User: The site on this target, the Cys-tRNA(Pro)/Cys-tRNA(Cys) deacylase YbaK from Actinomycetes, combines a strand with backbone groups to pair, greasy leucines, and loops bearing charged arginines. How does a 63-residue minibinder meet all three?

The target is MYVDTDPRWADTAVFVEHYGRELLERSANCVVVAGRRGGETTLAACVVLSTARVDVNGVVRRQLGARKASFASMDTATGETGMEYGGITPLGLPADWPLLVDPAVVDLPYVLVGSGRRRGKLLVPGKAFAELPGAVVLKGLGVA

The starting binder is MIFFLIPEDPEDPDKIEVIKFKVPPGNYKKFIKLAQKVVVAKTKEEFEKRKKEMEEYLEKINQ

Backbone model:
């Protein structure tokens, strides 16, 4: 991939100006969900564009084989990931968690996601999310 | 290639630095922990020290 090499002054402004108008529409949320069947709870993460909503009781519930599915509580999401709420990122989640990824994220050249903290962002090639441990690209995950 | 967009000055959130990396998929977990230490730096000195630590790690894994 070819990247502009201007050193000290080819900063955020140049990169954001080129890709920045799309950043708001190319940001992704990573949300933690819980699927329940019998006495078992499965925690998983879903990656969808920030303009979409996760189809928790449809696509996610069925993918997890769950009787019920819901968004995890803030305490569960932060406690289980070690990340701040609003900054949760699909990079570095527990490897044994299902990671459900919407095709719309994978299809973008670059996607803006959290860093695990509320400050700092990562701009990651969309295709990289399909290569993460436990990743499943799941049609219909994000609903407009 | 990953671009890390962070405030380089904890006192000035509008001053954003863009840092470019190659991170192999198997190294994302370690990378993200190092990156998180950079973003919570309280001083410019801590920021630069932690940024250097992260960059040194990335150099080792990409040789």
């Amino acid at each position: 991939m070819y990247v502009d090499t201007d050193p000290r002054w080819a900063d955020t402004a140049v990169f954001v100006e080129h890709y920045g108008r799309e950043l708001l529409e190319r940001s992704a949320n990573c949300v933690v969900v819980a699927g329940r069947r019998g006495g078992e709870t499965t925690l998983a993460a879903c990656v969808v564009l920030s303009t979409a909503r996760v189809d928790v009781n449809g696509v996610v519930r069925r993918q997890l084989g769950a009787r019920k599915a819901s968004f995890a509580s803030m305490d569960t999401a932060t406690g289980e990931t070690g990340m701040e709420y609003g900054g949760i990122t699909p990079l570095g989640l527990p490897a044994d968690w299902p990671l459900l990824v919407d095709p719309a994220v994978v299809d973008l050249p670059y996607v803006l996601v959290g860093s695990g903290r509320r400050r700092g962002k990562l701009l990651v090639p969309g295709k990289a999310f399909a290569e993460l441990p436990g990743a499943v690209v799941l049609k219909g995950l994000g609903v407009a | 290639m990953i671009f890390f967009l962070i405030p380089e000055d904890p006192e000035d959130p509008d001053k954003i630095e863009v840092i470019k990396f190659k991170v192999p998929p198997g190294n994302y977990k370690k990378f993200i922990k190092l990156a998180q230490k950079v973003v919570v730096a309280k001083t410019k000195e801590e920021f630069e020290k932690r940024k250097k630590e992260m960059e040194e790690y990335l150099e080792k894994i990409n040789q």

Expert: Its first strand pairs with the target's, F3 and L5 making backbone hydrogen bonds to target L123 and K121. Binder Y28 and I32 cover target L91, while Q36, V39 and V40 on the first helix lie against target R117. All structures and binding effects here are a model's plausible guesses, not measurements. Each step is compared with the baseline, the best design so far.

User: What is the expected affinity change for the mutation M1Q?

Expert: None to speak of is predicted, so the baseline stays. At the tip of the first strand, either side chain only grazes target Y110, L123 and P125.

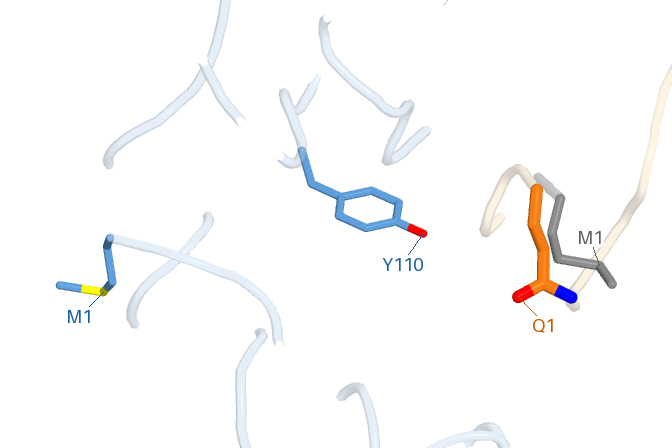
Binder M1Q, with the old side chain gray, the new one orange, and target M1 and Y110 blue. Only one of the repeated predictions is pictured each time, with dashes for its possible hydrogen bonds; a bond that most other predictions lack is treated as absent in the text.

User: Would F3L+K20R outcompete the baseline for the target?

Expert: No, it is predicted to lose. Binder F3 rests on target Y110 and L123, while K20, on the second strand, has no lasting contact. The variant cannot be placed reliably. Losing the ring may matter, but neither mutation is isolated.

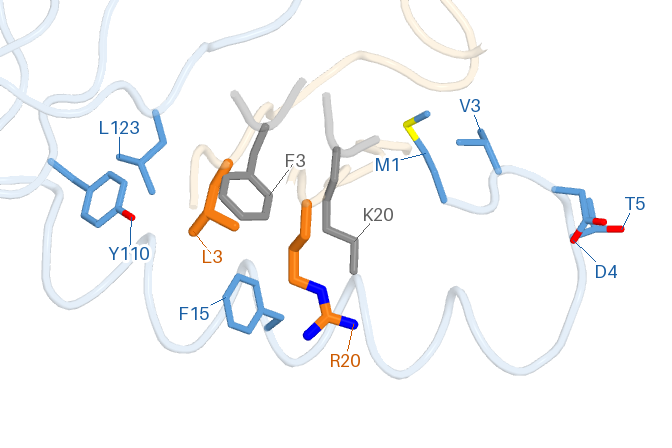
Binder F3L+K20R, with target residues including F15, Y110 and L123.

User: Does binding get worse or better with M1Y?

Expert: Worse, most likely. The model finds no convincing bound arrangement, which the methionine's faint contacts do not explain.

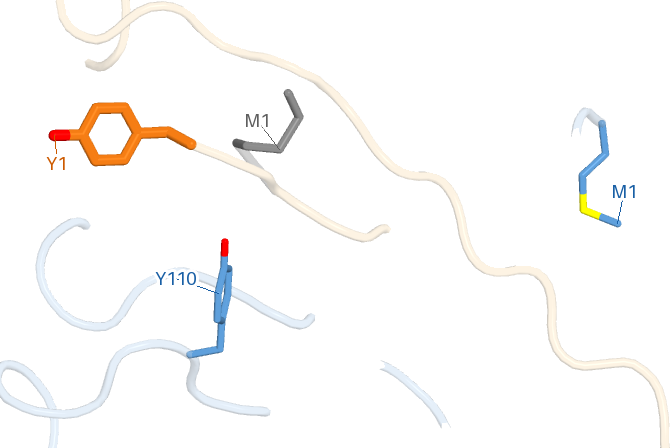
Binder M1Y, with target M1 and Y110.

User: Does V18Y make this a weaker binder?

Expert: Yes, weaker in the prediction. V18, on the binder's second strand, has no regular target contact, and with tyrosine the docking becomes uncertain. The larger ring may simply lack room.

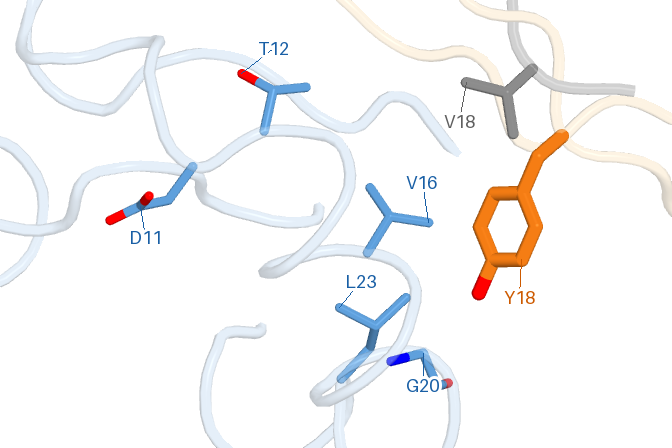
Binder V18Y, with target residues including T12 and V16.

User: Were the binder to carry K29R, how would it fare?

Expert: Likely better, and it becomes the baseline. Both side chains reach from the first helix to target G92, so the contacts leave the gain unexplained.

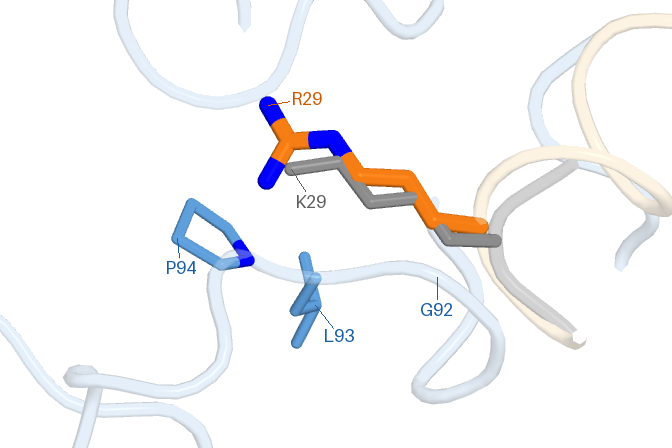
Binder K29R, with target G92, L93 and P94.

User: What affinity change is expected for F3R?

Expert: A large predicted decrease. Binder F3 supplies both packing and backbone pairing at target L123, and the arginine variant has no trustworthy placement. A charge probably suits this greasy patch poorly.

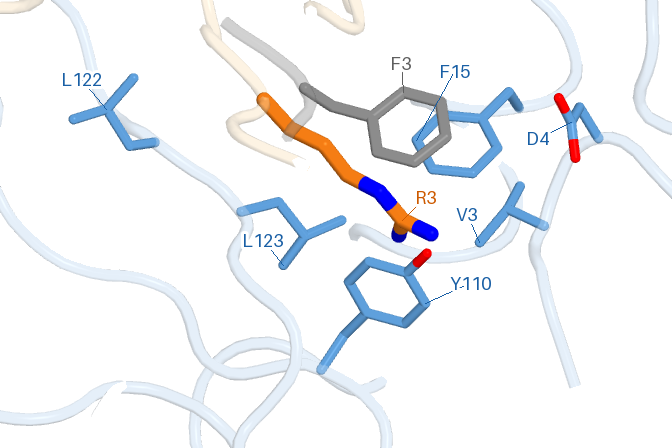
Binder F3R laid onto the earlier pose, with target residues including Y110 and L123.

User: Would F4Y+Q36M+V40D outcompete the baseline?

Expert: Yes, it is predicted to, and all three carry forward. On the first strand, Y4 keeps target L122 and adds G120. On the helix, M36 gives up a hydrogen bond to the backbone of target S115 but reaches M83, and D40 replaces valine's packing with a salt bridge to target R117. The binder shifts, its I32 leaving target S115 and taking over G92 from binder R29. The charge pairing is attractive, but no single mutation can claim the gain.

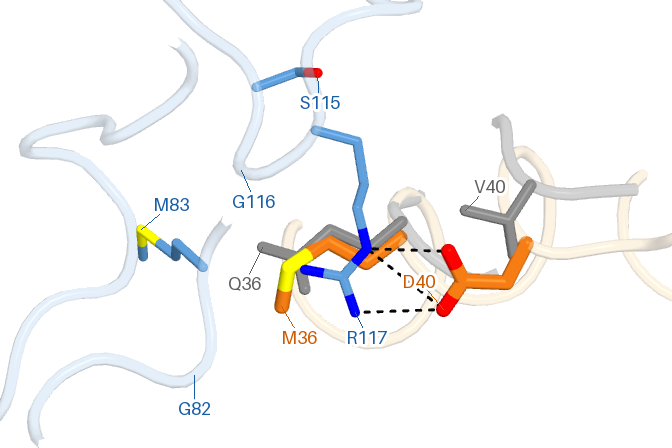
Binder Q36M+V40D, with target residues including M83, S115 and R117.

User: Is binding worse or better with L5E?

Expert: Far worse, the model predicts. Binder L5 sits against target V16 and L123 while pairing with K121, and with glutamate no dependable complex emerges. Burying a carboxylate there is presumably costly.

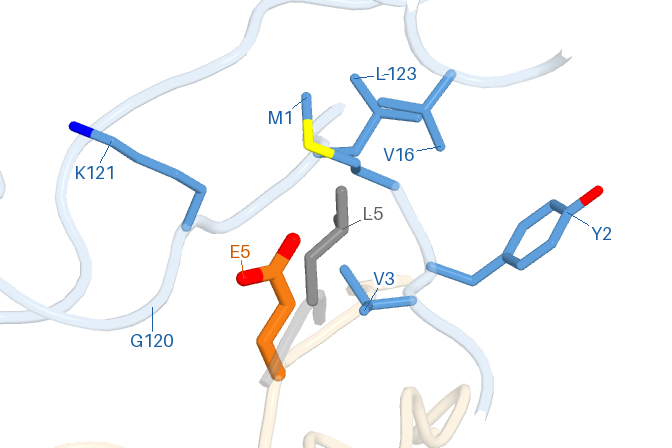
Binder L5E, with target residues including V16, K121 and L123.

User: Does M36E weaken binding?

Expert: Yes, greatly, as modelled. Glutamate forms a salt bridge with target R117 but loses methionine's packing on M83, G116 and R117. The binder moves, gaining contacts at its own M1 while F3 lets go of target L123. A second acid near binder D40 apparently cannot repay those losses.

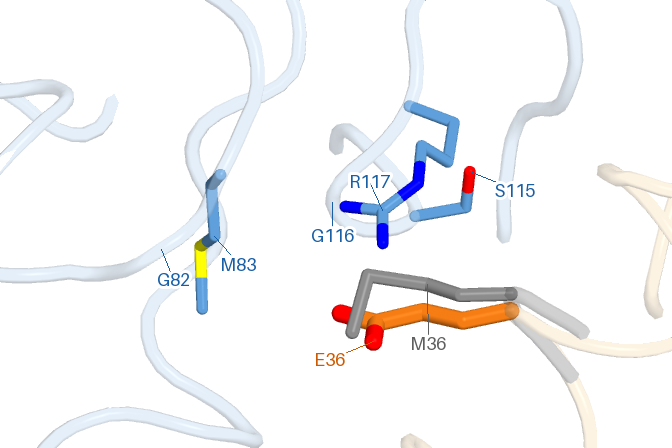
Binder M36E, with target residues including M83, G116 and R117.

User: How would a binder carrying F31W fare against the baseline?

Expert: Likely worse. Either ring on the first helix meets target L122. Binder F3 gains target V16, and target G92 passes from binder I32 to R29. The extra bulk may nudge the helix, though the contacts give no clear cause.

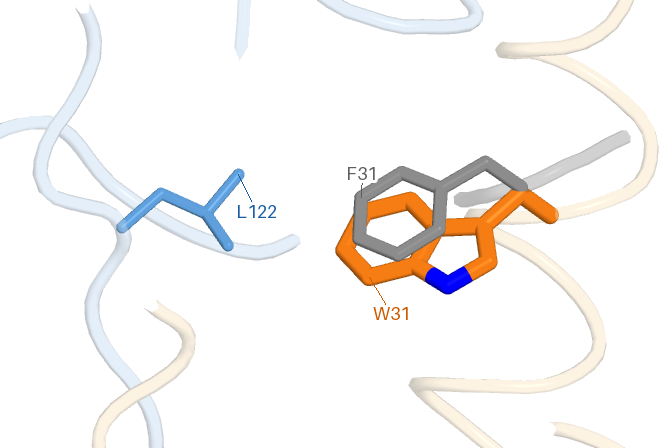
Binder F31W, with target L122.

User: What is the expected affinity change for M36D+D40T?

Expert: A large computed decrease, with the binder's position left in doubt. Methionine's packing and the D40 salt bridge to target R117 are removed together, so their shares cannot be separated.

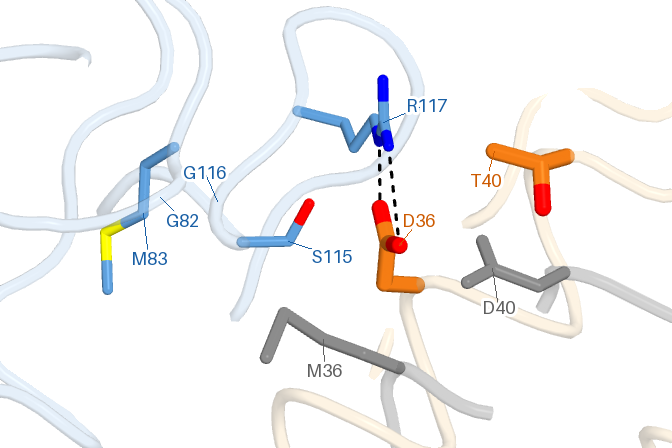
Binder M36D+D40T, with target residues including M83 and R117.

User: Would E55M outcompete the baseline?

Expert: Yes, the prediction favors it, and it is kept. Neither residue, on the binder's second helix, holds a target contact. Elsewhere, binder R29 regains target G92 and binder I2 loses target V124. Any benefit seems indirect.

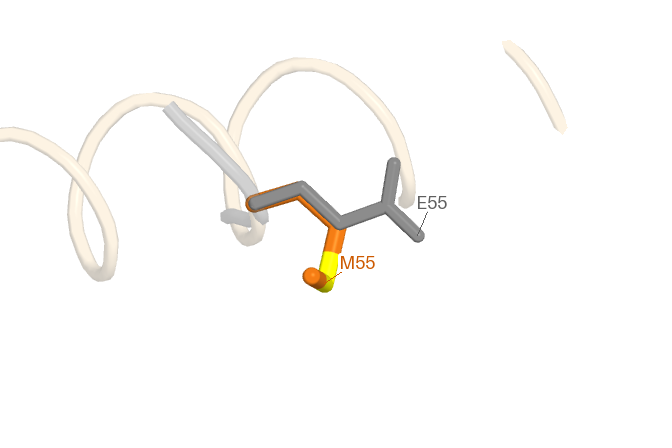
Binder E55M, with no target residue near enough to draw.

User: Does binding get worse or better with F3L+P7V?

Expert: Better, by the prediction, and both join the baseline. The first strand appears to slide by one residue. Binder Y4 leaves target G120 and L122 to take over F3's packing on Y110 and backbone bond with L123. Binder L3 now meets target V124, and binder M1 trades a bond to Y110 for packing on A128. V7 only brushes target R119, where proline packed.

F3L also belongs to the earlier losing pair, so its effect may depend on its neighbors. Here another aromatic ring fills the vacancy.

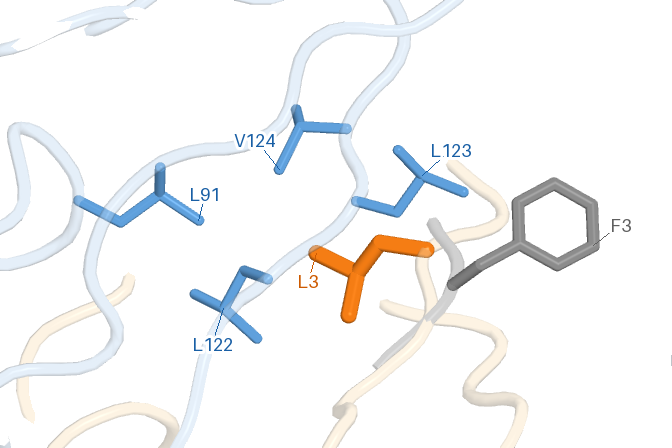
Binder F3L, with the old binder laid onto the new pose and target L91, L122, L123 and V124.

User: Does Y28F+R29K+D40T make the binder weaker?

Expert: Yes, much weaker in the model. F28, in the loop before the first helix, keeps target L91 and L132, and position 29 still only skims G92. T40 touches target R117 without the salt bridge. Binder E8 loses its backbone pairing with target R119, although binder F31 gains L122. The lost polar bonds are plausible causes, but the mutations are not separated.

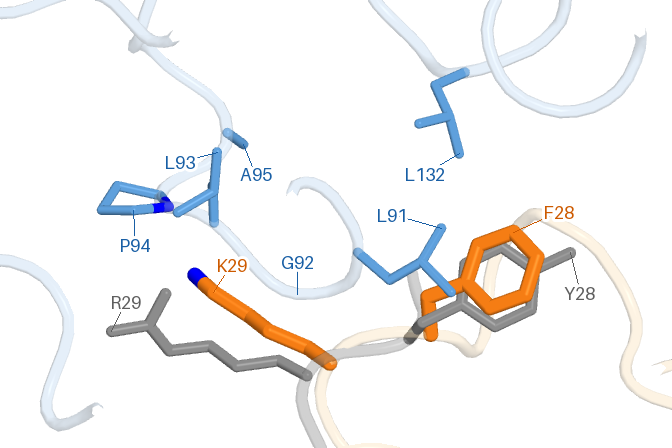
Binder Y28F+R29K, with target residues including L91, G92 and L132.

User: Were the binder to carry E8V+I19V+R29Q, how would it compare?

Expert: Likely on par, so the baseline stands. On the first strand, V8 swaps a salt bridge with target R119 for packing and keeps the backbone pairing. Position 19 stays off the interface, while Q29 settles on target G92 and bonds to the backbone of L93. Gains and losses may cancel.

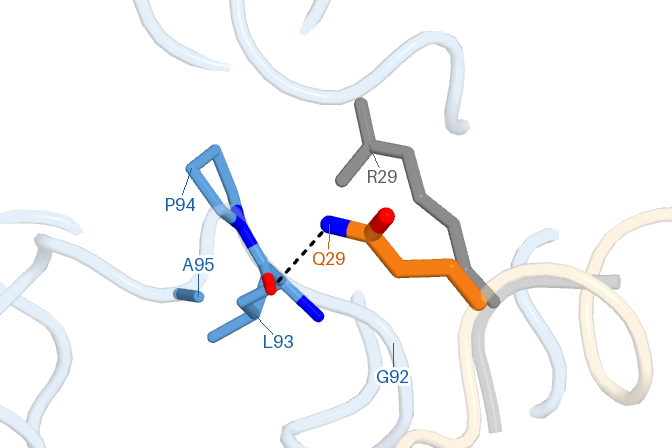
Binder R29Q, with target G92, L93, P94 and A95.

User: What change in affinity is expected from Y28Q+D40T?

Expert: A predicted decrease. Q28 still reaches target L91 and L132, but again the salt bridge to R117 disappears, as does binder E8's backbone pairing with R119. New packing by binder V7, V18 and F31 seemingly falls short of compensating.

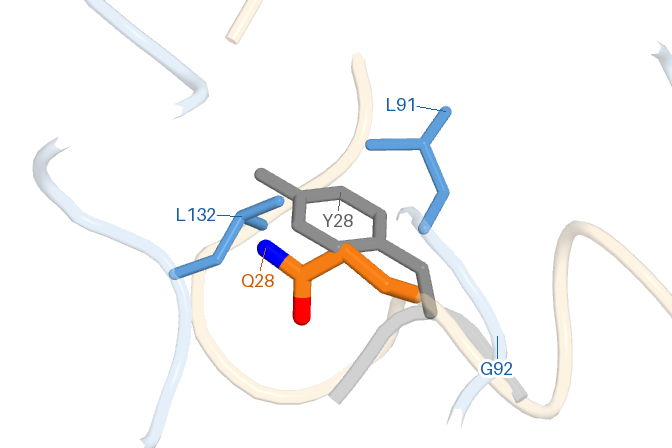
Binder Y28Q, with target L91, G92 and L132.

User: Would V23L outcompete the baseline?

Expert: Yes, it is expected to, and it becomes the baseline. Valine on the second strand has no stable target contact, whereas leucine just reaches target L91, and binder I32 regains target S115. The longer side chain may improve packing beside the helix.

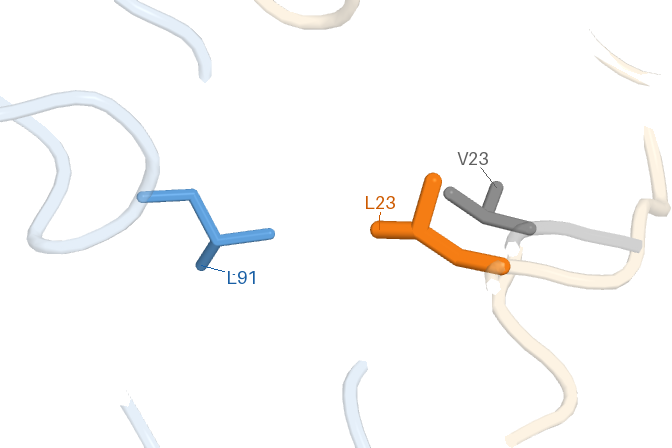
Binder V23L, with target L91.

User: Is binding worse or better with M36Q?

Expert: Most likely neither, in the model, so M36 stays. Glutamine gives up target G116 but still lies along R117, adding hydrogen bonds to it and to the backbone of S115. Those bonds may offset the lost packing.

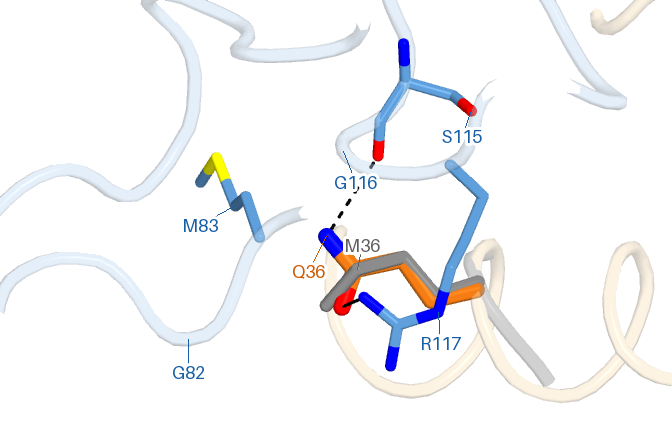
Binder M36Q, with target residues including S115, G116 and R117.

User: Does I16T+Y28I+M36G weaken binding?

Expert: Yes, the predicted loss is large. On the second strand, T16 loses target V16. I28 keeps target L91 but not L132, and G36 hardly reaches R117. Binder I32 also leaves target T89 and S115, though binder R29 and F31 gain contacts. Shrinking three side chains probably strips away too much packing.

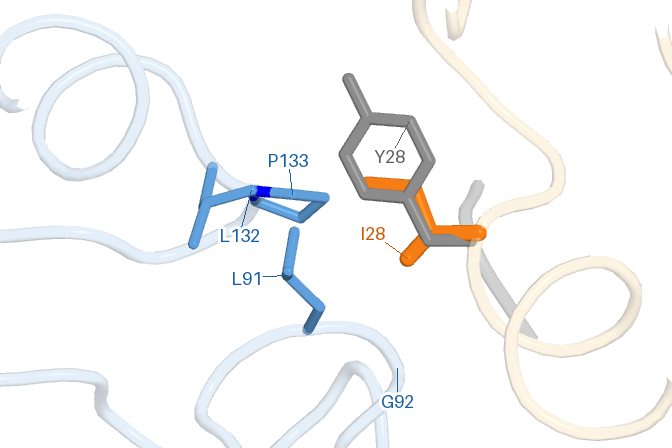
Binder Y28I, with target L91, G92, L132 and P133.

User: Which design comes out best, and what does this target want?

Expert: The best carries F3L+F4Y+P7V+V23L+K29R+Q36M+V40D+E55M. It is predicted to bind far better than the start, with a confidently modelled interface.

Its sequence is MILYLIVEDPEDPDKIEVIKFKLPPGNYRKFIKLAMKVVDAKTKEEFEKRKKEMMEYLEKINQ

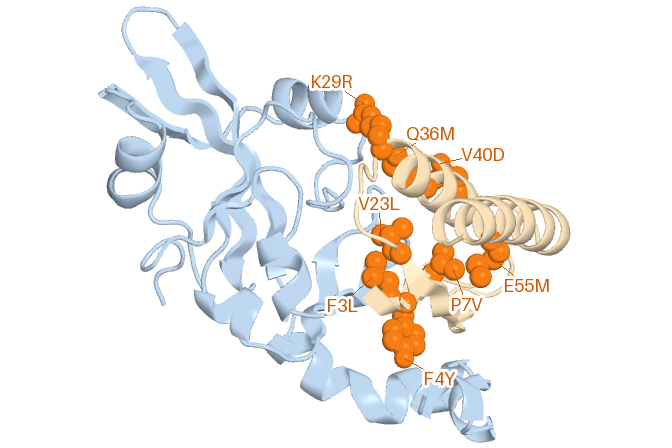
The final complex, with the target pale blue, the binder pale orange, and side chains that differ from the start as orange spheres.

The predictions favor a binder strand paired backbone to backbone with the target, here through Y4, I6 and E8 to target L123, K121 and R119. They favor an aromatic ring against target Y110 and L123, from position 3 or 4 depending on the register, with hydrophobic neighbors such as L3 and L5 on target V124 and L122. Binder I16 and V18 add nonpolar cover for target V16 and F15.

Around target L91, the favored design keeps tyrosine at 28, which also spans L132, together with I32 and L23. Target R117 is best met by a long, neutral side chain at 36, methionine or glutamine, alongside V39 and an aspartate at 40, although that aspartate is never changed alone. Binder R29 and M55 each help for reasons the contacts leave unclear.

The predictions disfavor charges in the strand's greasy contacts, an acid at 36, and bulkier rings at 1, 18 and 31. Combinations that remove D40 or shrink several packing residues also lose. A new salt bridge is no assurance of better predicted binding when packing and strand pairing are given up for it.